Designing a nanobody against a bacterial SnoaL-like domain-containing protein: worked problems

The target is a SnoaL-like domain-containing protein from Bacteria, and the sequence shown may be one domain of it. The binder is a nanobody of 125 residues.

Target sequence: MYTPDEVRSLVTRYIDMMCNNDIDGIMELYAEGAVSEDPVGGPAHEGKDAIRAFYAAVTPALHVELKGPVCVAANSCAFLLLARHNFEDHSSYLDATDVFTFNDEGKITHMQAFWNMADVREQP
Starting binder sequence: QVQLVESGGGSVQAGGSLRLSCAASGYIFGFQALGWFRQAPGKEREGVAALRPNEGSTYYADSVKGRFTVSLDNAKNTVYLQMNSLKPEDTALYYCAAQDPYSTSDPLGDDYDYWGQGTQVTVSA

Computed backbone of the complex, before any changes:
């Protein structure tokens, strides 16, 4: 079981790996048979193959930064992030909250990302 | 605001080829599906080809299998439709469409959330 500071370090590593398209590193955080809901309410990504495919599709165009504290409780954490996708003539921005649930070995067993396309903002 | 902008339409003789492009913007993490649809005068709009980016799966109407290929370039935020061995019956206004990440709809069904304005393809006999 991770301490709160160890969970915070894991989240920082996750954010860095997303920004660097380090999909192998991201997948090391996940348990076998993990489930990711990204976004919550859409079709779930079940198992490491499906989760890997999701990250491979999204990380190349994505910049992510952690906003505010990583809140830790029990075997879970929640954190706010700002995602940015740059296009030729503008950028799109979205705030999302992610929740990780961990097993006793400190691997993610369930990931939930709270966001909606309707909340995407754009700047030139 | 999600925007989808088609290009690459035009006139070609039967047996020829065209490549349609659809530039997508106004999103962050992508779409559940990206598809190409067409509507000929006096006919209902029909699904032609689609893909699911997170799975790499592609889907084709029977009428275009083996002749059309759909693909995605994530770096350019662009989906393509390569159309080979074109026939006069392929003449139509072609639309790019995208499904919201919450969608569970059929990739070739027309229950899509975002639509482009279309690009005309005309195939002469």
């Amino acid at each position: 079981m991770y301490t709160p500071d160890e969970v915070r370090s894991l989240v920082t590593r996750y954010i860095d790996m997303m920004c660097n398209n380090d999909i192998d590193g991201i997948m090391e955080l996940y348990a076998e048979g993990a489930v990711s809901e990204d976004p919550v309410g859409g079709p779930a990504h079940e198992g490491k193959d499906a989760i890997r495919a999701f990250y491979a599709a999204v990380t190349p165009a994505l910049h992510v930064e952690l906003k505010g504290p990583v809140c830790v409780a029990a075997n879970s954490c929640a954190f706010l992030l700002l995602a940015r996708h740059n296009f030729e003539d503008h950028s799109s921005y979205l705030d999302a909250t992610d929740v990780f649930t961990f097993n006793d070995e400190g691997k993610i067993t369930h990931m939930q990302a709270f966001w909606n396309m309707a909340d995407v903002r754009e700047q030139p | 605001q999600v925007q989808l902008v088609e290009s690459g339409g035009g006139s070609v003789q039967a047996g020829g080829s065209l490549r349609l492009s659809c530039a997508a913007s106004g999103y962050i993490f992508g779409f559940q599906a990206l598809g190409w649809f067409r509507q000929a005068p006096g006919k209902e709009r029909e699904g032609v080809a689609a893909l699911r980016p997170n799975e790499g799966s592609t889907y084709y109407a029977d009428s275009v299998k083996g002749r059309f290929t759909v693909s995605l370039d994530n770096a350019k935020n662009t989906v393509y439709l390569q159309m080979n061995s074109l026939k006069p019956e392929d003449t139509a206004l072609y639309y790019c469409a995208a499904q919201d990440p919450y969608s569970t709809s059929d990739p070739l069904g027309d229950d899509y959330d975002y639509w482009g304005q279309g690009t005309q393809v005309t195939v002469s006999a």

The structures here are computed models, and each outcome is a predicted change in binding, not a measured one. Numbering runs sequentially along each chain, so the nanobody positions do not follow a standard antibody scheme.

The site on the target combines helix residues (A53, F54, A57, V58, M117), strand residues (A83, R84, H85, S92, Y93, L94, E122) and loop residues (among them P39 to P43, L62, F87, H90, W115, N116 and V120). Much of it is greasy, with polar groups and exposed backbone at the edges. In the starting model, the binder's CDR1 covers the strands and the greasy centre, CDR2 touches F54, and CDR3 lies against P39, G41, W115 and M117. Each trial below changes the working design, meaning the best design so far.

Trial 1. Problem: The swaps are I28H/Y102W. In CDR1, I28 lies against target residues A83, R84, S92, Y93, L94 and V120, and its backbone hydrogen-bonds to H85. In CDR3, Y102 packs against P39 and G41, and its side chain hydrogen-bonds to the backbone of W115. If both swaps go into the binder, is the complex predicted to be more or less stable?
Solution: Much less stable, by prediction, so the working design stays as it was. The model no longer places the binder with confidence, and no new contacts can be read. Histidine is more polar than isoleucine, which may suit the greasy surroundings of position 28 poorly, but the trial cannot separate the two swaps.

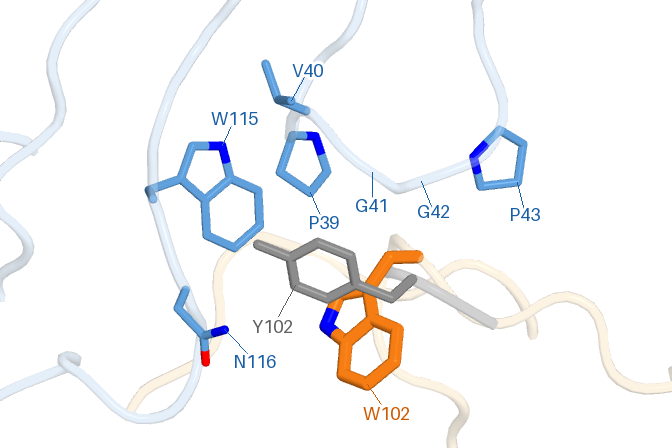
Close-up of Y102W laid onto the earlier design's pose, with the old side chain gray, the new one orange and target residues P39, V40, G41, G42, P43, W115 and N116 blue. Only one of the repeated predictions is pictured each time, with dashes for its possible hydrogen bonds; the description keeps to bonds found in a majority of the models.

Trial 2. Problem: The swaps are F29Y/T104V. F29, in CDR1, sits among target residues V58, L62, A83, L94 and W115. T104, in CDR3, only grazes P43. Does the pair make this binder a weaker binder of the target, by prediction?
Solution: Yes, far weaker, and the working design is unchanged. The binding pose is again uncertain, so the new contacts are unknown. Tyrosine is phenylalanine plus a polar hydroxyl, and that group may be unwelcome in such a greasy setting. T104V was made alongside it, so its share is unknown.

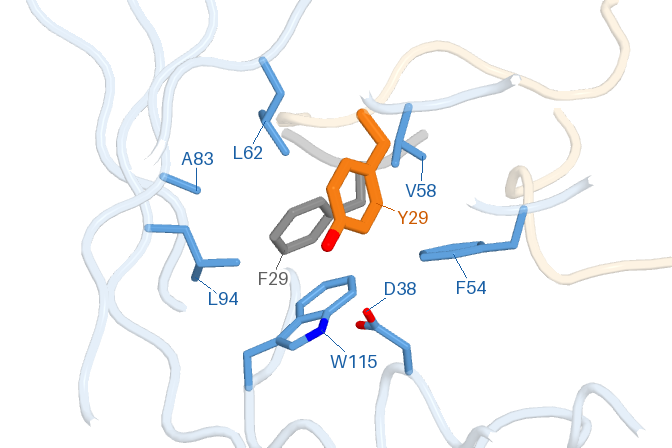
Close-up of F29Y, with target residues D38, F54, V58, L62, A83, L94 and W115 drawn.

Trial 3. Problem: The swap is Y27W. Y27, in CDR1, packs against H85, F87 and M117 of the target. Could a larger aromatic side chain here boost the predicted affinity of the binder?
Solution: No, it likely reduces binding, by a plain margin, and Y27 stays. W27 keeps M117 but loses H85 and F87, while its backbone gains a hydrogen bond to S92. Nearby, S25 loses F87, and F29 loses A83 and L94. The bulkier tryptophan probably fits less well where tyrosine sat.

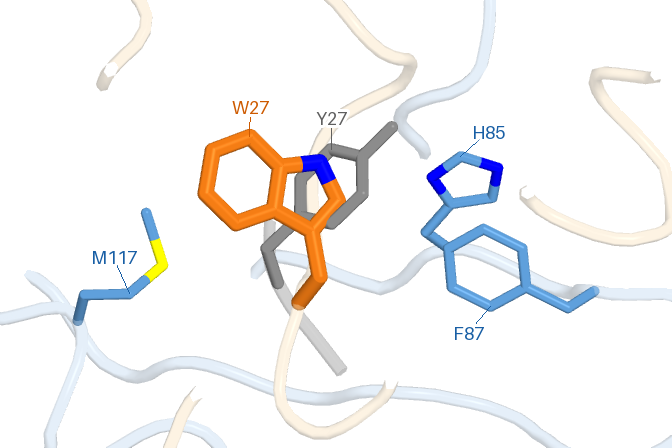
Close-up of Y27W, with target residues H85, F87 and M117 drawn.

Trial 4. Problem: The swaps are Y102H/T104R, both in CDR3. Y102 packs against P39 and G41 and hydrogen-bonds through its side chain to the backbone of W115; T104 only grazes P43. Is the complex predicted to be more or less stable with both?
Solution: More stable, by a plain margin, so H102 and R104 are carried forward. H102 packs against P39, G41 and N116, and its side chain hydrogen-bonds to the backbone of V40. R104 packs against P43 and hydrogen-bonds to the backbone of G42. Arginine is longer than threonine and probably reaches target loop groups that threonine cannot. How the gain divides between the swaps is unknown.

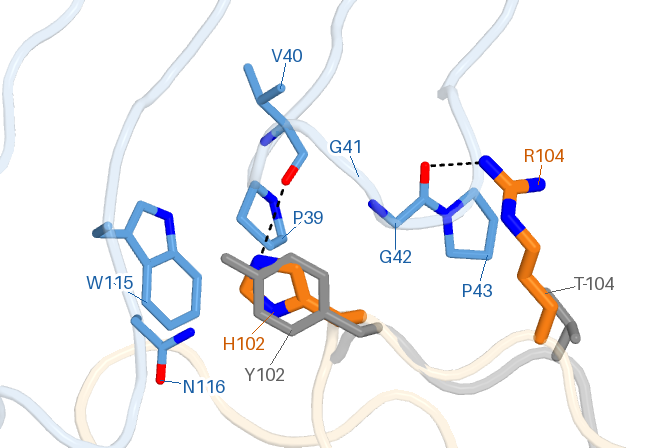
Close-up of Y102H and T104R, with target residues P39, V40, G41, G42, P43, W115 and N116 drawn.

Trial 5. Problem: The swaps are D100V/P101A, neighbours in CDR3. D100 has only slight contact with M117, whereas P101 packs against P39, W115 and M117. Does the pair weaken the predicted binding?
Solution: Yes, by a large margin, and both original residues stay. No trustworthy pose emerges, so the new contacts cannot be described. Alanine lacks proline's ring and offers less surface to P39, W115 and M117, which may contribute. The effect of D100V is not isolated.

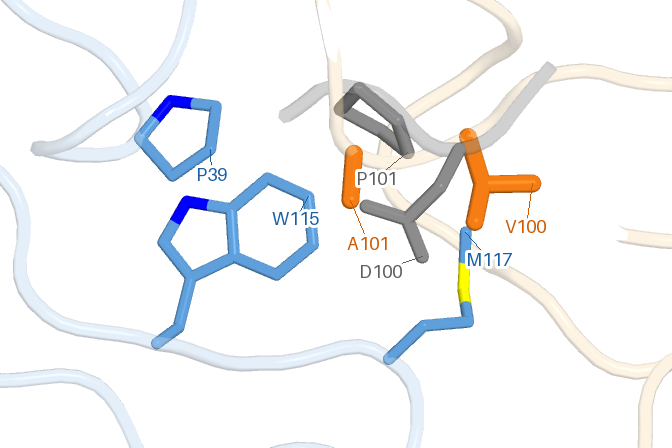
Close-up of P101A and D100V laid onto the earlier design's pose, with target residues P39, W115 and M117 drawn.

Trial 6. Problem: The swap is P101V, alone. P101 still packs against P39, W115 and M117, and valine is also non-polar. Could it raise the predicted affinity of the binder?
Solution: No, it likely cuts binding sharply, and P101 stays. The model loses confidence in how the partners meet. As valine is greasy too, non-polar character alone seems not to be enough here; proline's rigid ring may matter.

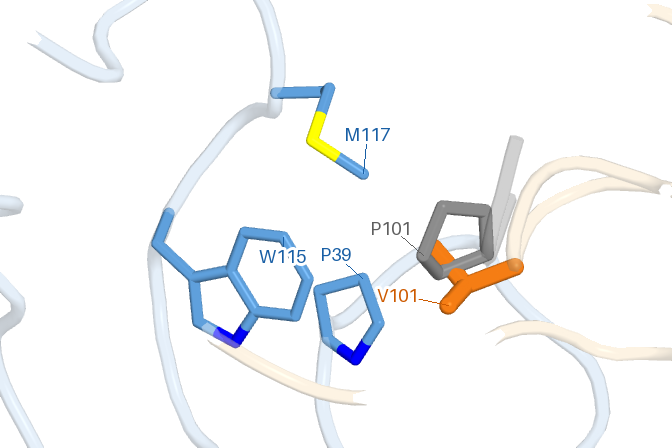
Close-up of P101V, with target residues P39, W115 and M117 drawn.

Trial 7. Problem: The swaps are F29L/H102F. F29 now packs against L62, A83, L94 and W115. H102 packs against P39, G41 and N116, with its side chain hydrogen-bonded to the backbone of V40. Would the complex be more or less stable, by prediction?
Solution: Far less stable, so F29 and H102 both stay. The pose is not reliable enough to show replacement contacts. Phenylalanine at 102 cannot make histidine's side-chain hydrogen bond, which is one possible cause; the loss of the ring at 29 is another, and this trial cannot choose between them.

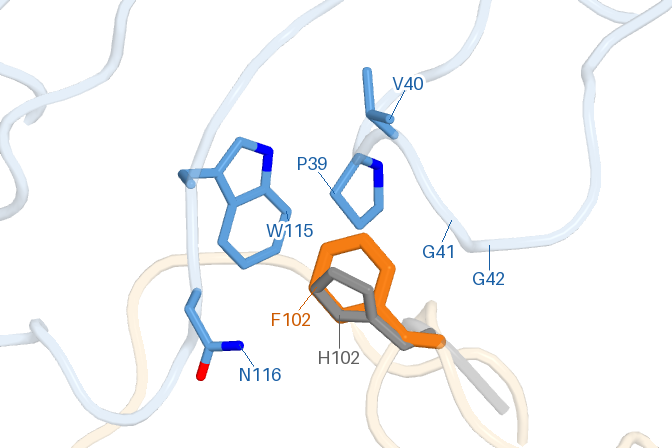
Close-up of H102F laid onto the earlier design's pose, with target residues P39, V40, G41, G42, W115 and N116 drawn.

Trial 8. Problem: The swaps are F29Y/P101D. F29 packs against L62, A83, L94 and W115, and P101 against P39, W115 and M117. Is this double variant predicted to be a weaker binder of the target?
Solution: Yes, much weaker, and the working design stands. The model offers no dependable arrangement of the two proteins. Both swaps add polarity beside largely greasy target residues, and aspartate adds a negative charge as well, so a poor chemical match is a reasonable inference. Neither swap can be blamed alone.

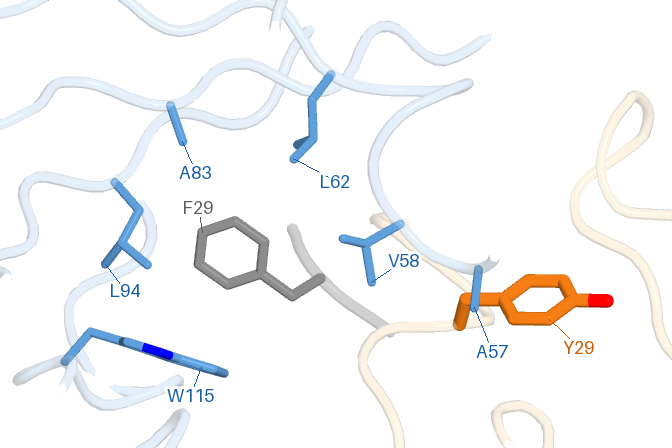
Close-up of F29Y laid onto the earlier design's pose, with target residues A57, V58, L62, A83, L94 and W115 drawn.

Trial 9. Problem: The swaps are G30S/G109S. G30, in CDR1, lies at the fringe of the site with slight contact to M117. G109, in CDR3, has no steady contact with the target. Could two small serines improve the predicted binding?
Solution: Yes, they likely boost it, by a plain margin, and both are carried forward. S30 lightly touches F54, V58 and M117, while S109 still has no steady contact. Elsewhere, the G26 backbone gains a hydrogen bond to H90 and I28 reaches L62, but V2 loses M117 and I28 loses its backbone bond to H85. These mixed changes do not explain the gain, nor show which serine matters.

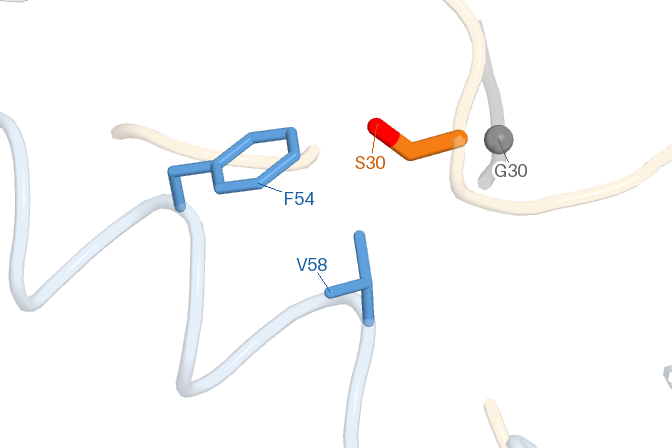
Close-up of G30S, with target residues F54 and V58 drawn.

Trial 10. Problem: The swap is N54V. N54, in CDR2, packs against F54 of the target. Is the complex predicted to become more or less stable?
Solution: More stable, by a plain margin, and V54 joins the working design. It keeps the contact with the target's F54 and adds one with A53. Valine is non-polar where asparagine is polar, so it probably suits these two greasy residues better. The swap was made alone, so the predicted gain belongs to it.

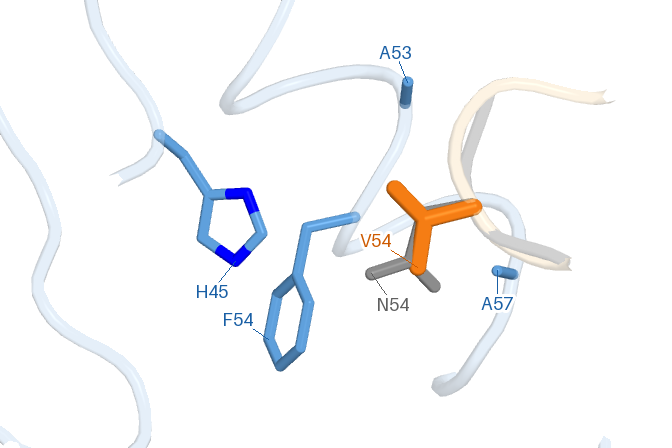
Close-up of N54V, with target residues H45, A53, F54 and A57 drawn.

Trial 11. Problem: The swaps are I28K/F31Y, both in CDR1. I28 packs against L62, A83, R84, H85, Y93, L94 and V120; F31 packs against M117. Does the pair make the binder weaker, by prediction?
Solution: Yes, far weaker, so neither is kept. K28 packs against and hydrogen-bonds to H85 but loses the other six neighbours. Y31 still rests on M117. A charged lysine is probably a poor replacement for isoleucine on this mostly greasy patch, though F31Y may also contribute.

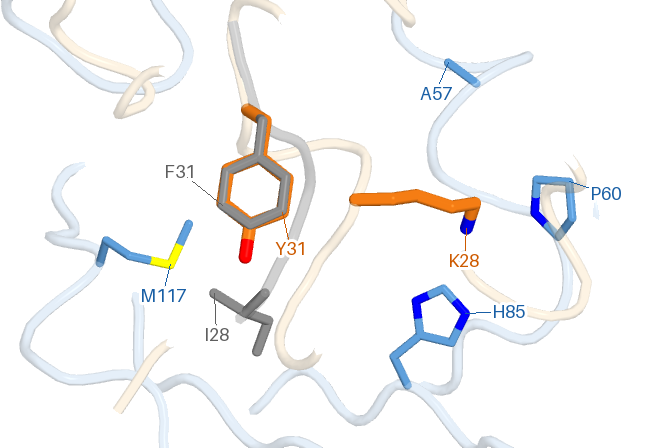
Close-up of I28K and F31Y, with the old binder laid onto the new pose and target residues A57, P60, H85 and M117 drawn.

Trial 12. Problem: The swaps are Y27M/P53N. Y27 packs against H85, F87 and M117, and its backbone hydrogen-bonds to S92. P53, in CDR2, has only slight contact with A57. Could the pair boost the predicted affinity?
Solution: No, it likely lowers it greatly, and the working design is kept. M27 moves to L62, A83, S92 and Y93, giving up all three of tyrosine's packing partners, and N53 has no steady contact. Methionine has no aromatic ring, which may be why it does not replace tyrosine here, but P53N also changed.

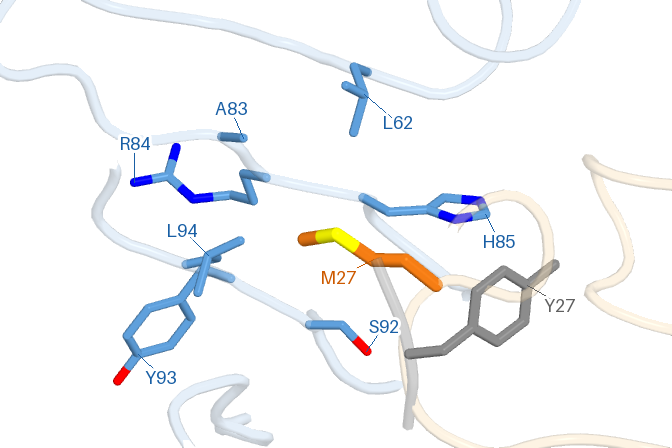
Close-up of Y27M, with target residues L62, A83, R84, H85, S92, Y93 and L94 drawn.

Trial 13. Problem: The swaps are H102Y/Y114G, both in CDR3. H102 packs against P39, G41 and N116 and hydrogen-bonds to the backbone of V40; Y114 has only slight contact with M117. Would the complex be more or less stable, by prediction?
Solution: Much less stable, so H102 and Y114 stay. Y102 packs against P39 and G41 and hydrogen-bonds to N116 and to the backbone of W115, while G114 has no steady contact. Since Y102 still finds polar partners, its own contacts do not explain so large a loss. Contacts at the CDR1 end shift too: S25 leaves F87 for E122, for example.

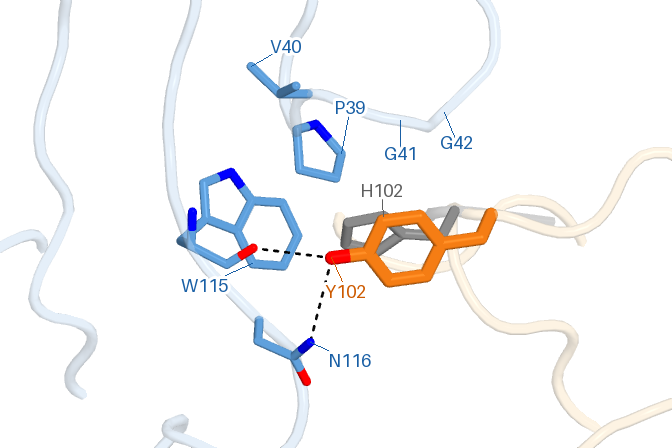
Close-up of H102Y, with target residues P39, V40, G41, G42, W115 and N116 drawn.

Trial 14. Problem: The swap is F29I, alone. F29 packs against L62, A83, L94 and W115. Does isoleucine, also greasy, make for a weaker binder, by prediction?
Solution: Yes, far weaker, and F29 stays. I29 packs against A57 and V58 instead, losing all four earlier partners. Greasiness is preserved but the aromatic ring is gone, so the ring itself probably matters here.

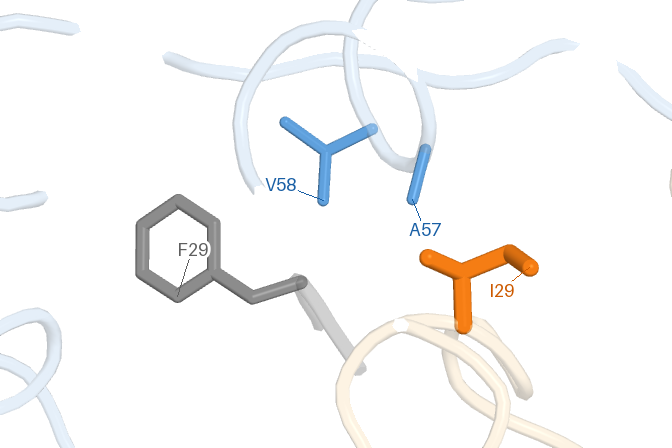
Close-up of F29I, with the old binder laid onto the new pose and target residues A57 and V58 drawn.

Trial 15. Problem: The swaps are Y27N/I28L. Y27 packs against H85, F87 and M117, with a backbone hydrogen bond to S92; I28 packs against L62, A83, R84, H85, Y93, L94 and V120. Could this pair strengthen the predicted binding?
Solution: No, it likely weakens it greatly, and the working design is unchanged. The model gives no pose firm enough to read new contacts from. Asparagine is smaller than tyrosine and has no aromatic ring, a likely handicap at 27. Whether leucine alone would be tolerated at 28 remains open.

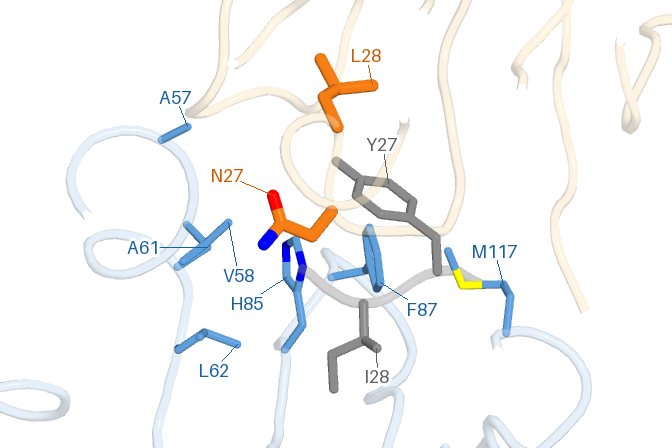
Close-up of I28L and Y27N laid onto the earlier design's pose, with target residues A57, V58, A61, L62, H85, F87 and M117 drawn.

Trial 16. Problem: The swap is I28A, alone. I28 packs against L62, A83, R84, H85, Y93, L94 and V120. Is the complex predicted to be more or less stable once that side chain is trimmed to alanine?
Solution: Far less stable, so I28 stays. A28 has no steady contact with the target, and neighbouring contacts rearrange, with the G26 backbone bonding to S92 and E122 instead of H90. Alanine is probably too small to fill isoleucine's place.

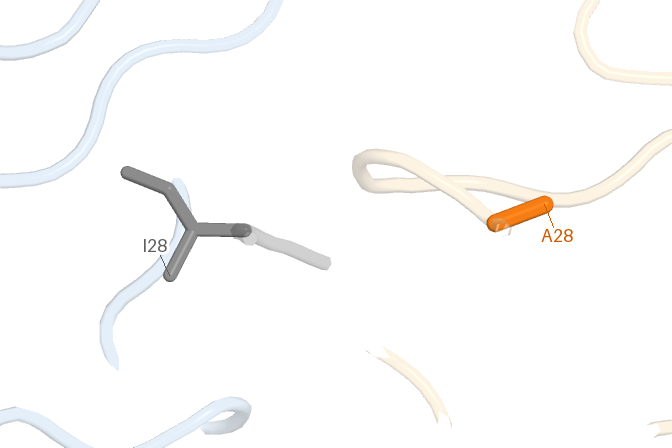
Close-up of I28A, with the old binder laid onto the new pose and no target residue close enough to be drawn.

The best design overall is therefore the one reached in trial 10, which carries G30S, N54V, Y102H, T104R and G109S. It is predicted to bind far better than the starting binder, though whether it binds in reality is unknown.

Final binder sequence: QVQLVESGGGSVQAGGSLRLSCAASGYIFSFQALGWFRQAPGKEREGVAALRPVEGSTYYADSVKGRFTVSLDNAKNTVYLQMNSLKPEDTALYYCAAQDPHSRSDPLSDDYDYWGQGTQVTVSA

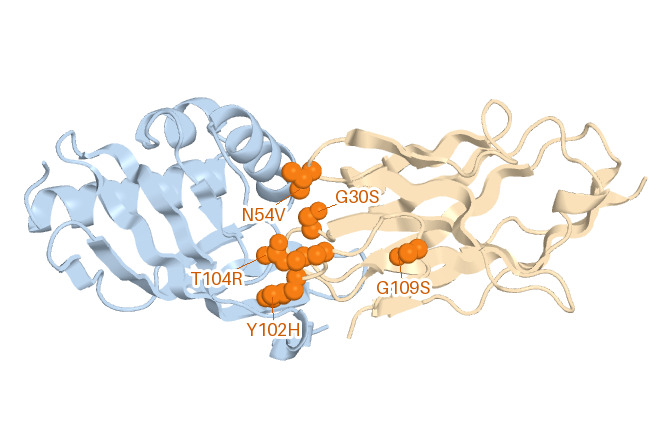
The whole final complex, with the target pale blue, the binder pale orange and the side chains that differ from the start shown as orange spheres.

What does this target want from a binder? The predictions favor a greasy, well-filled CDR1. At 29, they favor phenylalanine: isoleucine alone is far worse, and tyrosine and leucine fail in company with other swaps. At 28, they favor isoleucine: alanine alone is far too small, while histidine, lysine and leucine fail only in pairs, so their own effects are less certain. At 27, they favor tyrosine over the larger tryptophan, and methionine and asparagine also do badly in pairs.

In CDR2, a small non-polar side chain at 54 suits A53 and F54 of the target. In CDR3, proline at 101 is best left alone: valine by itself is far worse, and alanine and aspartate fail in pairs. Histidine at 102 with arginine at 104 is favored as a pair, offering hydrogen bonds to the backbone of the target's loop around V40 to G42. Serines at 30 and 109 also help as a pair, for reasons the contacts do not show.

The changes to avoid are polar or charged groups against the greasy centre, and trimming or reshaping the side chains that fill it.